The target is the DNA repair protein RadC from Aeromonas, possibly a single domain of it. The site is a mostly helical surface, where leucine, alanine and phenylalanine side chains lie among polar and charged ones.

Target sequence: MSVFSQDELDVIREAHNIIALKFQRGESFNNSQLVSDYLITQLAFEEQEVFRVMLLDIQHRLICDVELARGTINTASVSPRDVAKAALAHNAAAVILAHNHPSGLPIPSATDKQFTAAVVSALQLFEVRTLDHLIVGGTVTYSFADCGDL

The starting design, a three-helix minibinder of 81 residues: PPSARFRELMRQGIVARALAQLTGDEEAEELARELAEQLRREFMPGGDREEFVRDFLAILDEITDEAFRIIDDVMRERGLR

Predicted complex (target, then binder):
Amino acid sequence: MSVFSQDELDVIREAHNIIALKFQRGESFNNSQLVSDYLITQLAFEEQEVFRVMLLDIQHRLICDVELARGTINTASVSPRDVAKAALAHNAAAVILAHNHPSGLPIPSATDKQFTAAVVSALQLFEVRTLDHLIVGGTVTYSFADCGDL
Amino acid sequence: PPSARFRELMRQGIVARALAQLTGDEEAEELARELAEQLRREFMPGGDREEFVRDFLAILDEITDEAFRIIDDVMRERGLR
């Protein structure tokens, strides 16, 4: 059960939408801190695991971001096919993968690393770059790119 | 349904890319790029992009699972798990 009332969830969701629209096709995500800050605003309040993909144009501006899974996330709930399908449908030039750990510990699992490698392989065939995979644990993030896992 | 050659190139490409990312091996990186280009060269110029995408997406999860089973076996045999 959520710690937030429905009214509070509505305000949070509206804030998420305003932030996403401000960055949509307007701000370039060329800075890992900017990416981290944006994703924290989108994922820090989630009480379930949520997997999202930021779809970016050639200038790394946000085309949109897409929720691909919610709840218990595993190979049955999100797959590299889901990411590839979203990226190709929107003609993305690049993607950033993101999910949260409600525990607050943003450490990647072996499954996270394998999933990321699979997505990179799939998108490379279409010259779509995977720029990073961020894991959000509260207000702390883990960046695959910064840590050498990408 | 995608051909045996299509499936083979996809599997090899995914294995090479995943090994490059897990180990940092530059030779694996180069191989992954070469295999991706070869797949595009063999199957995109003579065909419809929509058909290529459809065939690719149809087998992507299956081929990924096969590739990572191969990688797991290699890493276990080498004591790199």
């Amino acid at each position: 059960m959520s710690v937030f009332s429905q009214d509070e969830l509505d305000v949070i969701r509206e804030a998420h939408n305003i932030i996403a629209l401000k960055f949509q096709r307007g701000e370039s995500f060329n800075n890992s801190q900017l990416v981290s800050d944006y994703l924290i605003t989108q994922l820090a309040f989630e009480e379930q695991e949520v997997f999202r993909v930021m779809l970016l144009d050639i200038q790394h501006r946000l085309i949109c971001d897409v929720e691909l899974a919610r709840g218990t996330i595993n190979t049955a709930s999100v797959s590299p096919r889901d990411v590839a399908k979203a990226a190709l449908a929107h003609n993305a030039a690049a993607v950033i993968l993101a999910h949260n750990h409600p525990s607050g510990l943003p450490i990647p699992s072996a499954t996270d690393k394998q999933f990321t490698a699979a997505v990179v392989s799939a998108l490379q065939l279409f010259e779509v770059r995977t720029l990073d995979h961020l894991i959000v644990g509260g207000t702390v993030t883990y960046s695959f790119a910064d840590c050498g896992d990408l | 349904p995608p051909s045996a050659r299509f499936r083979e190139l996809m599997r090899q490409g995914i294995v090479a890319r995943a090994l490059a990312q897990l180990t940092g091996d530059e030779e694996a990186e180069e191989l992954a790029r070469e295999l991706a280009e070869q797949l595009r060269r063999e199957f995109m110029p003579g065909g419809d992009r929509e058909e290529f995408v459809r065939d690719f997406l149809a087998i992507l999860d299956e081929i990924t699972d096969e590739a990572f089973r191969i990688i797991d076996d290699v890493m276990r045999e080498r004591g790199l798990r």

Every structure and binding outcome here is computed, and nothing has been measured. Each step mutates the binder and compares the result with the parent sequence, the best design up to that point.

Step 1. What's the binding outcome of A18H with L57Y?

Prediction: A large reduction. Ala18, on helix 1, sits at the edge of contact with target Ala117 and Ser121, while Leu57, on helix 3, packs against target Arg81, Ala84 and Lys85. The variant has no reliable binding pose. Either new ring could crowd the interface, and both mutations are dropped.

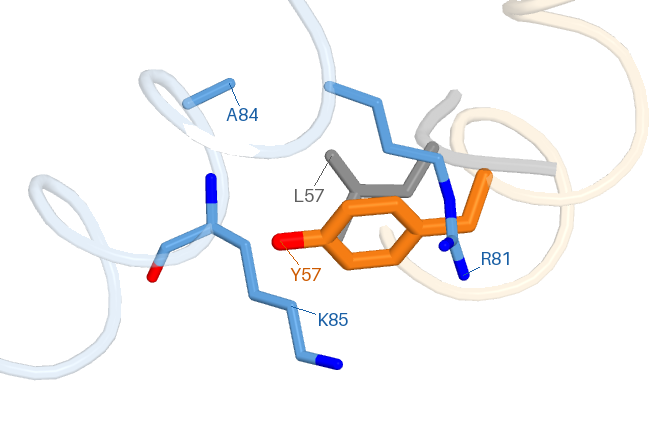
L57Y overlaid on the parent's pose near target Arg81, Ala84 and Lys85, with the old side chain gray, the new one orange and target residues blue. Dashes in these pictures mark polar contacts in a single prediction; some don't hold up in repeat predictions, and the text doesn't count them.

Step 2. Is the A36S, L60F variant a stronger or weaker binder than the parent sequence?

Prediction: Weaker. Ala36, on helix 2, rests on target Gln124 and Leu125, and Leu60, on helix 3, fits against target Pro80, Arg81 and Ala122. The variant's placement is uncertain. Phenylalanine may be too bulky here, though the serine could also contribute. The parent stays.

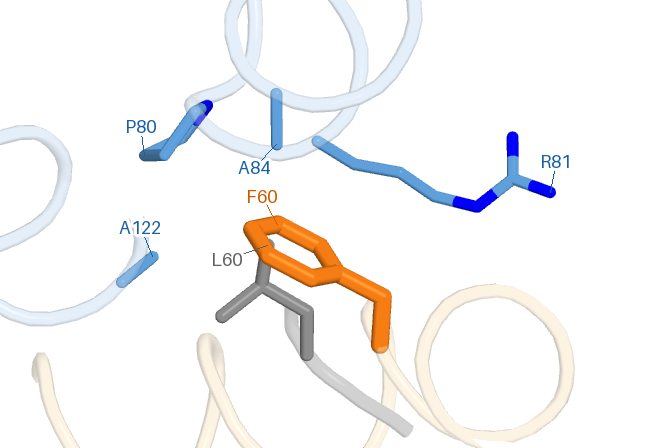
L60F beside target Pro80, Arg81, Ala84 and Ala122.

Step 3. Do R33M and F52Y bring about stronger binding than that of the parent sequence?

Prediction: No; binding roughly matches it. Binder position 33 only grazes target Gln124 with either side chain. Tyr52 keeps the ring contact with target Phe126 and adds a hydrogen bond to the backbone of target Leu125, but the pair brings no net gain and is set aside.

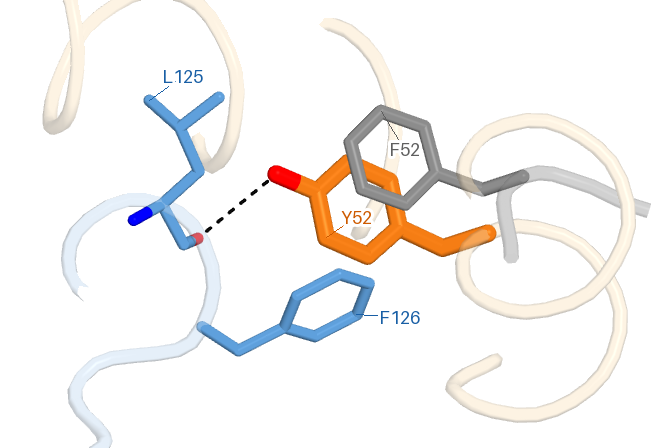
F52Y with target Leu125 and Phe126.

Step 4. What's the binding outcome of R17W?

Prediction: A large improvement. Arg17, on helix 1, packs on target Val120 and Ser121 and hydrogen-bonds to target Gln124. Tryptophan gives up that bond and lies against all three, suggesting that nonpolar contact suits this patch. Elsewhere a few contacts lapse, while binder Arg40 gains a salt bridge to target Glu127 and binder Arg49 gains hydrogen bonds to target Asn91 and the Leu88 backbone. R17W joins the parent sequence.

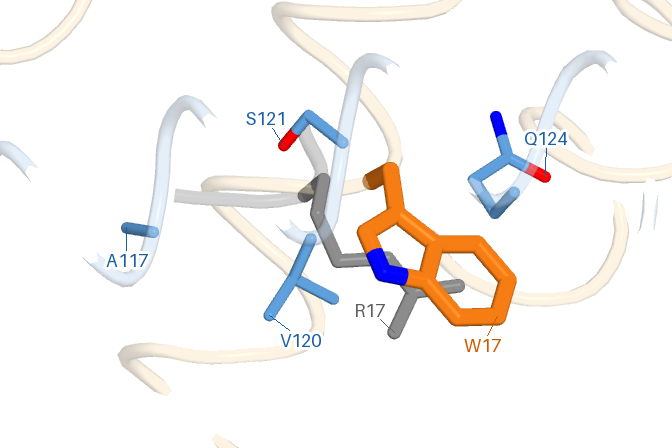
R17W with target Ala117, Val120, Ser121 and Gln124.

Step 5. Is the V53L variant a stronger or weaker binder than the parent sequence?

Prediction: Much weaker. Both side chains reach from helix 3 to target Leu88 and Phe126, but binder Arg49 loses its bond to target Asn91. The longer leucine may disturb a snug fit, although the contacts only partly explain so large a drop. Valine stays.

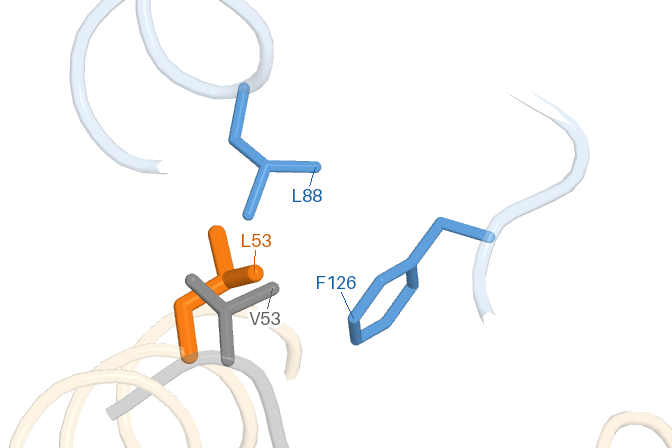
V53L against target Leu88 and Phe126.

Step 6. Does R49L bring about stronger binding than that of the parent sequence?

Prediction: No, binding weakens sharply. Leucine cannot make the hydrogen bonds that run from Arg49, on helix 3, to target Asn91 and the Leu88 backbone, and no convincing pose emerges. This lone mutation suggests that the arginine helps position the binder, and it is retained.

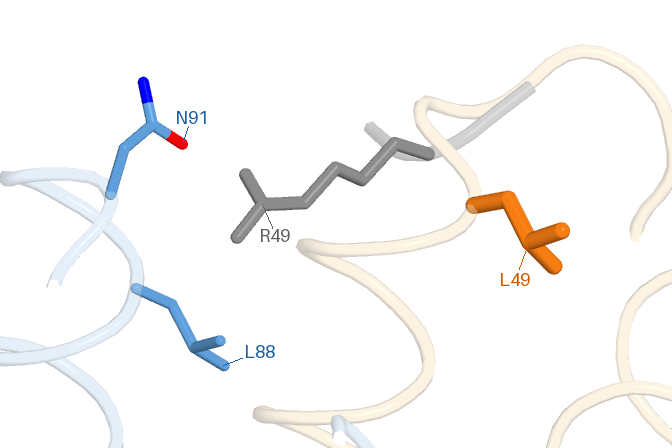
L49 of the R49L variant overlaid on the parent's pose near target Leu88 and Asn91.

Step 7. What's the binding outcome of R40K with R49H?

Prediction: A large reduction. Arg40, on helix 2, bonds to the backbone of target Leu125 and pairs with target Glu127. Lysine keeps the charge but offers fewer hydrogen-bonding options, and histidine may fall short of Arg49's partners. The variant lacks a dependable pose, for which either mutation could be responsible. Both arginines stay.

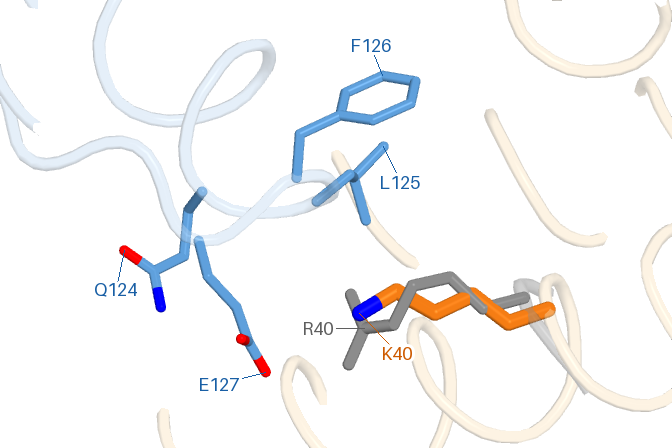
R40K near target Gln124, Leu125, Phe126 and Glu127.

Step 8. Is the F68Y variant a stronger or weaker binder than the parent sequence?

Prediction: Weaker. Phe68, on helix 3, covers target Gln114, Ala117 and Ala118, whereas tyrosine holds only Ala118. The added hydroxyl probably sits poorly on this alanine-rich surface and shifts the ring. Phenylalanine is kept.

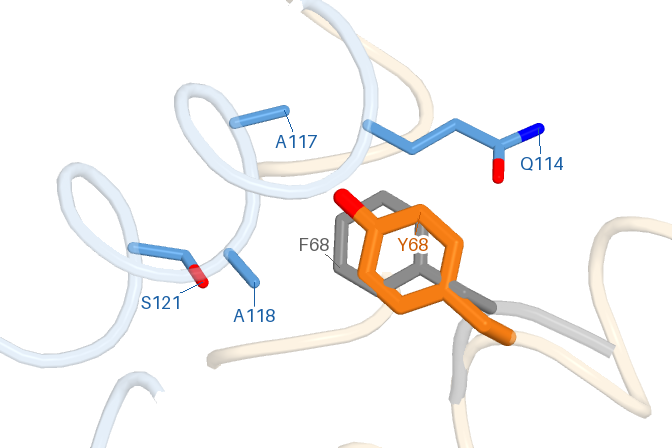
F68Y with target Gln114, Ala117, Ala118 and Ser121.

Step 9. Do I14V and A32P bring about stronger binding than that of the parent sequence?

Prediction: No, binding weakens greatly. Ile14, on helix 1, packs against target Ser121 and Leu125, while Ala32 has no lasting target contact. The variant cannot be placed with confidence. Valine shortens a contacting side chain and proline may distort helix 2, so the cause is ambiguous. Neither is kept.

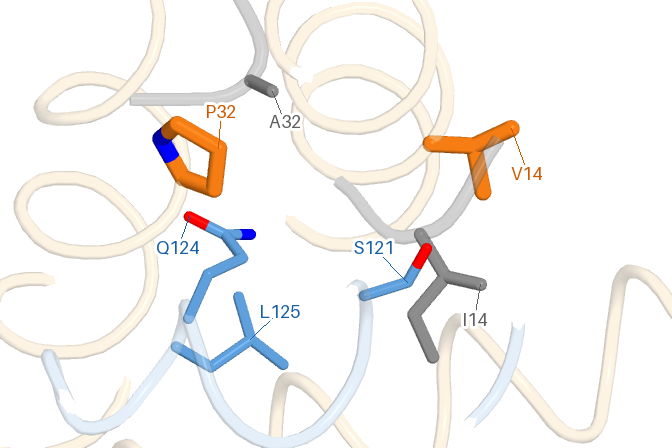
I14V and A32P overlaid on the parent's pose near target Ser121, Gln124 and Leu125.

Step 10. What's the binding outcome of R49V with L57V?

Prediction: A large reduction. Valine cannot supply Arg49's hydrogen bonds, and it has less reach than Leu57 toward target Arg81, Ala84 and Lys85. No clear pose results. Given step 6, losing the arginine may be explanation enough. The parent is unchanged.

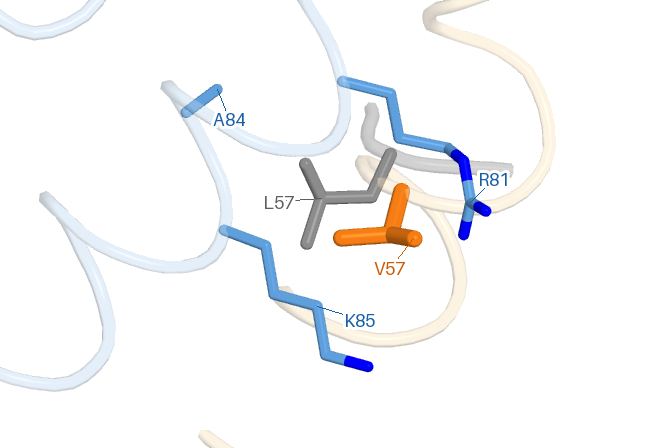
L57V beside target Arg81, Ala84 and Lys85.

Step 11. Is the W17G, Q21V variant a stronger or weaker binder than the parent sequence?

Prediction: Much stronger. Glycine gives up most of the tryptophan's contact, just brushing target Ser121 and Gln124. One turn along, Gln21 only skims target Val120 and Leu150, whereas Val21 packs on target Ala117 and Val120. Binder Ala18 and Leu22 also settle onto target Ala117.

Helix 1 may now seat more closely on this nonpolar patch, though neither mutation can be credited alone. The gain comes even though binder Arg49's hydrogen bonds are absent from this model. Both mutations carry forward.

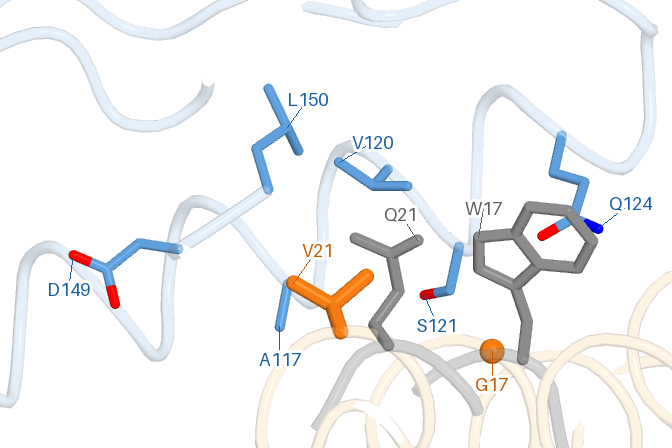
W17G and Q21V near target Ala117, Val120, Ser121 and Gln124.

Step 12. Do E37R and L39F bring about stronger binding than that of the parent sequence?

Prediction: Yes, stronger binding results. On helix 2, position 37 makes no persistent target contact before or after, while Phe39 packs on target Leu125 as leucine did. Binder Arg40 trades its salt bridge and backbone bond for packing on that same leucine, and binder Ile14 and Ala36 gain contacts. The larger ring may fill this region better, but an effect of the charge reversal cannot be excluded. Both mutations enter the parent sequence.

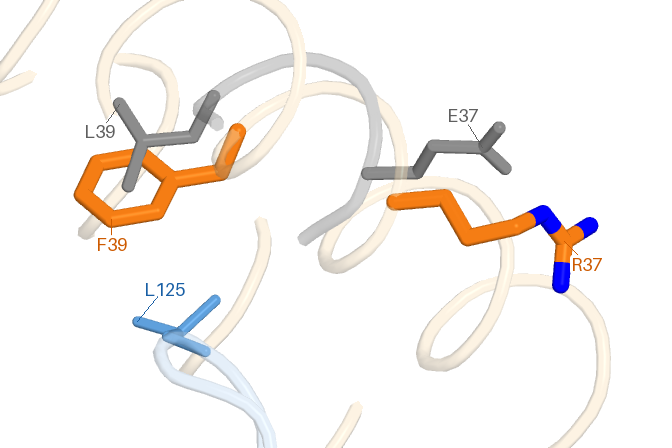
L39F and E37R, shown with target Leu125.

Step 13. What's the binding outcome of A36D with L57T?

Prediction: No meaningful shift. Asp36 keeps alanine's contacts with target Gln124 and Leu125. Thr57 retains the backbone hydrogen bond to target Arg81, but of leucine's packing partners, target Arg81, Ala84, Lys85 and Leu88, only Lys85 remains. That packing may be partly dispensable, unless the aspartate compensates. The pair is not adopted.

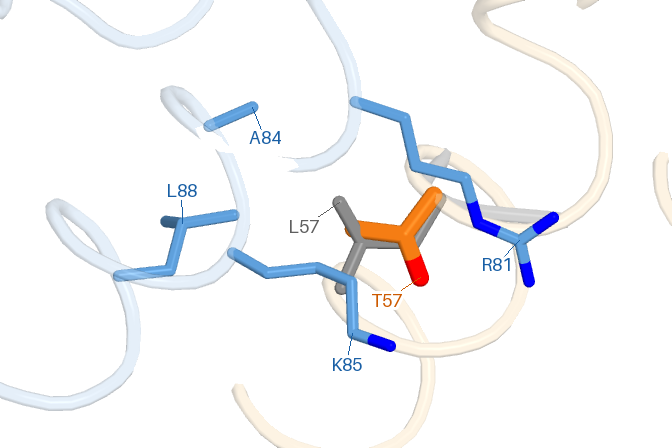
L57T with target Arg81, Ala84, Lys85 and Leu88.

Step 14. Is the A18V, R49E variant a stronger or weaker binder than the parent sequence?

Prediction: Much weaker. In the parent, Ala18 lies against target Ala117, and Arg49 again bonds to target Asn91 and the Leu88 backbone. The variant has no trustworthy pose. Glutamate reverses the charge and cannot donate those bonds, which fits the earlier losses at position 49, and valine may add crowding. Both are dropped.

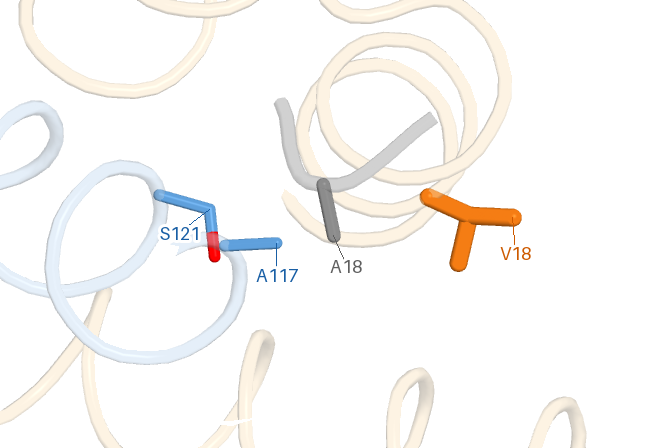
A18V overlaid on the parent's pose near target Ala117 and Ser121.

Step 15. Does R33Q bring about stronger binding than that of the parent sequence?

Prediction: No; binding is about the same. Arg33, on helix 2, hardly reaches target Gln124, and glutamine makes no stable contact. As in step 3, the position seems peripheral. The parent stands.

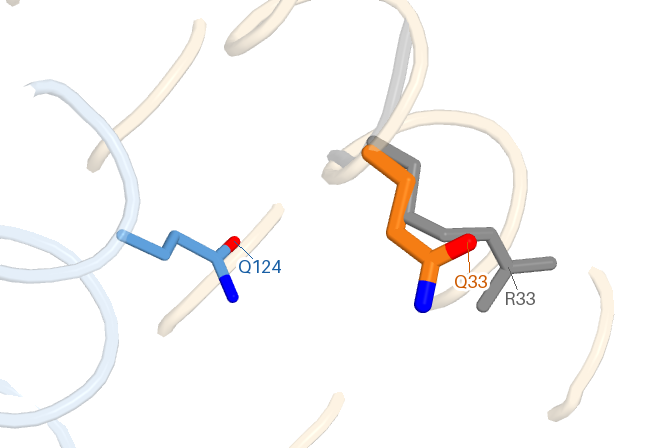
R33Q near target Gln124.

Step 16. What's the binding outcome of R40S with F52S?

Prediction: A large reduction. Arg40 now bonds to the backbone of target Gln124 and lies along target Leu125, Phe126 and Glu127, while Phe52 also packs on target Phe126. Two small serines probably leave this patch poorly covered, and the pose becomes uncertain. Their effects cannot be separated, and neither is kept.

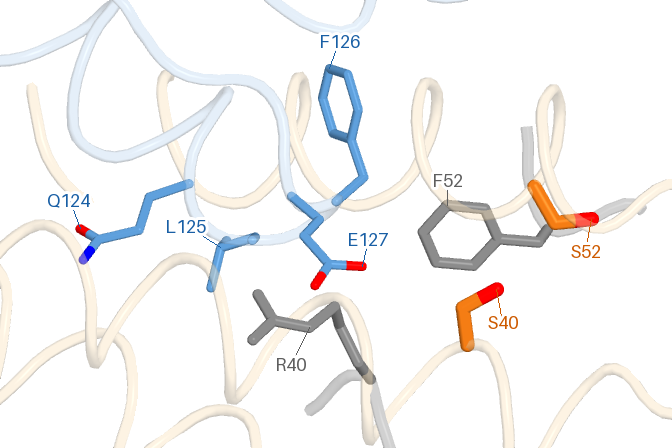
R40S and F52S overlaid on the parent's pose near target Gln124, Leu125, Phe126 and Glu127.

Step 17. Is the A32S variant a stronger or weaker binder than the parent sequence?

Prediction: Neither, about on par with it. Both small side chains make only glancing contact with target Gln124, so the hydroxyl appears to add little. Alanine remains.

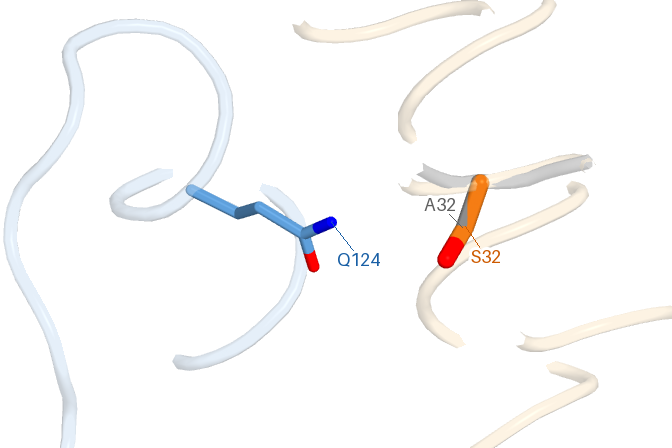
A32S near target Gln124.

Step 18. Do E29D and R81L bring about stronger binding than that of the parent sequence?

Prediction: No; binding stays level with it. Neither position 29 on helix 2 nor the binder's own terminal residue 81 holds a target contact before or after, which likely explains the indifference. The parent is retained.

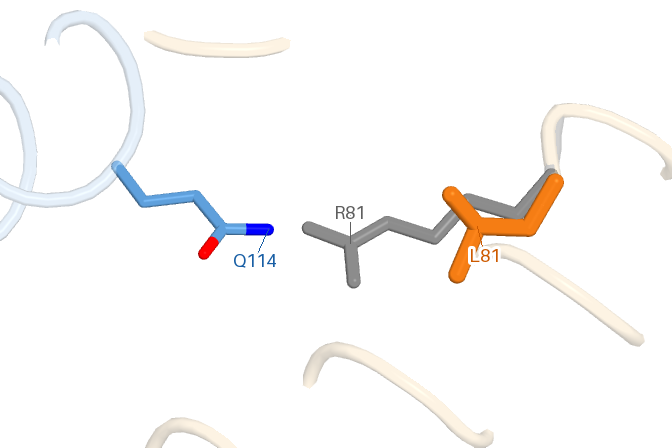
Binder mutation R81L, shown with target Gln114.

The best design is the one from step 12. It differs from the start by R17G, Q21V, E37R and L39F, has a confidently modelled interface, and is predicted to bind far better.

Final sequence: PPSARFRELMRQGIVAGALAVLTGDEEAEELARELARQFRREFMPGGDREEFVRDFLAILDEITDEAFRIIDDVMRERGLR

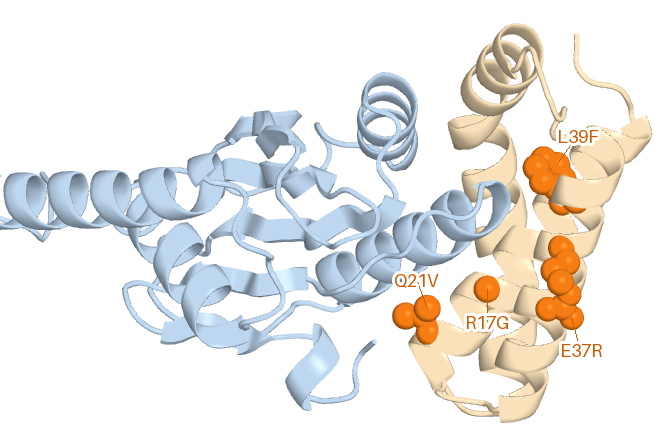
The final complex, with the target pale blue, the binder pale orange and the side chains that differ from the start as orange spheres.

The predictions favor a binder that covers this target with closely fitted nonpolar side chains. Over target Ala117, Ala118 and Val120, that means binder Ala18, Val21, Leu22 and Phe68, with glycine at 17 working alongside Val21. Around target Leu125 and Phe126, the binder uses Ile14, Phe39, Phe56 and an aromatic residue at 52. Binder Val53, Leu57 and Leu60 cover the neighboring surface from target Pro80 to Leu88.

Polar contacts border this core. Arginine at binder position 49, reaching target Asn91 and the Leu88 backbone, has the clearest support, since every variant replacing it is predicted to bind far worse. Binder Arg40 is favored too, though it is only replaced in pairs and its salt bridge appears optional. Binder Asp61 bonds to target Ser79 and the Arg81 backbone but is untested.

The predictions argue against leucine at binder position 53, tyrosine at 68 and removing Arg49. With less certainty, they also discourage extra bulk at 18, 57 or 60 and proline in helix 2. Mild changes at the peripheral binder positions 29, 32, 33 and 81 are expected to make little difference.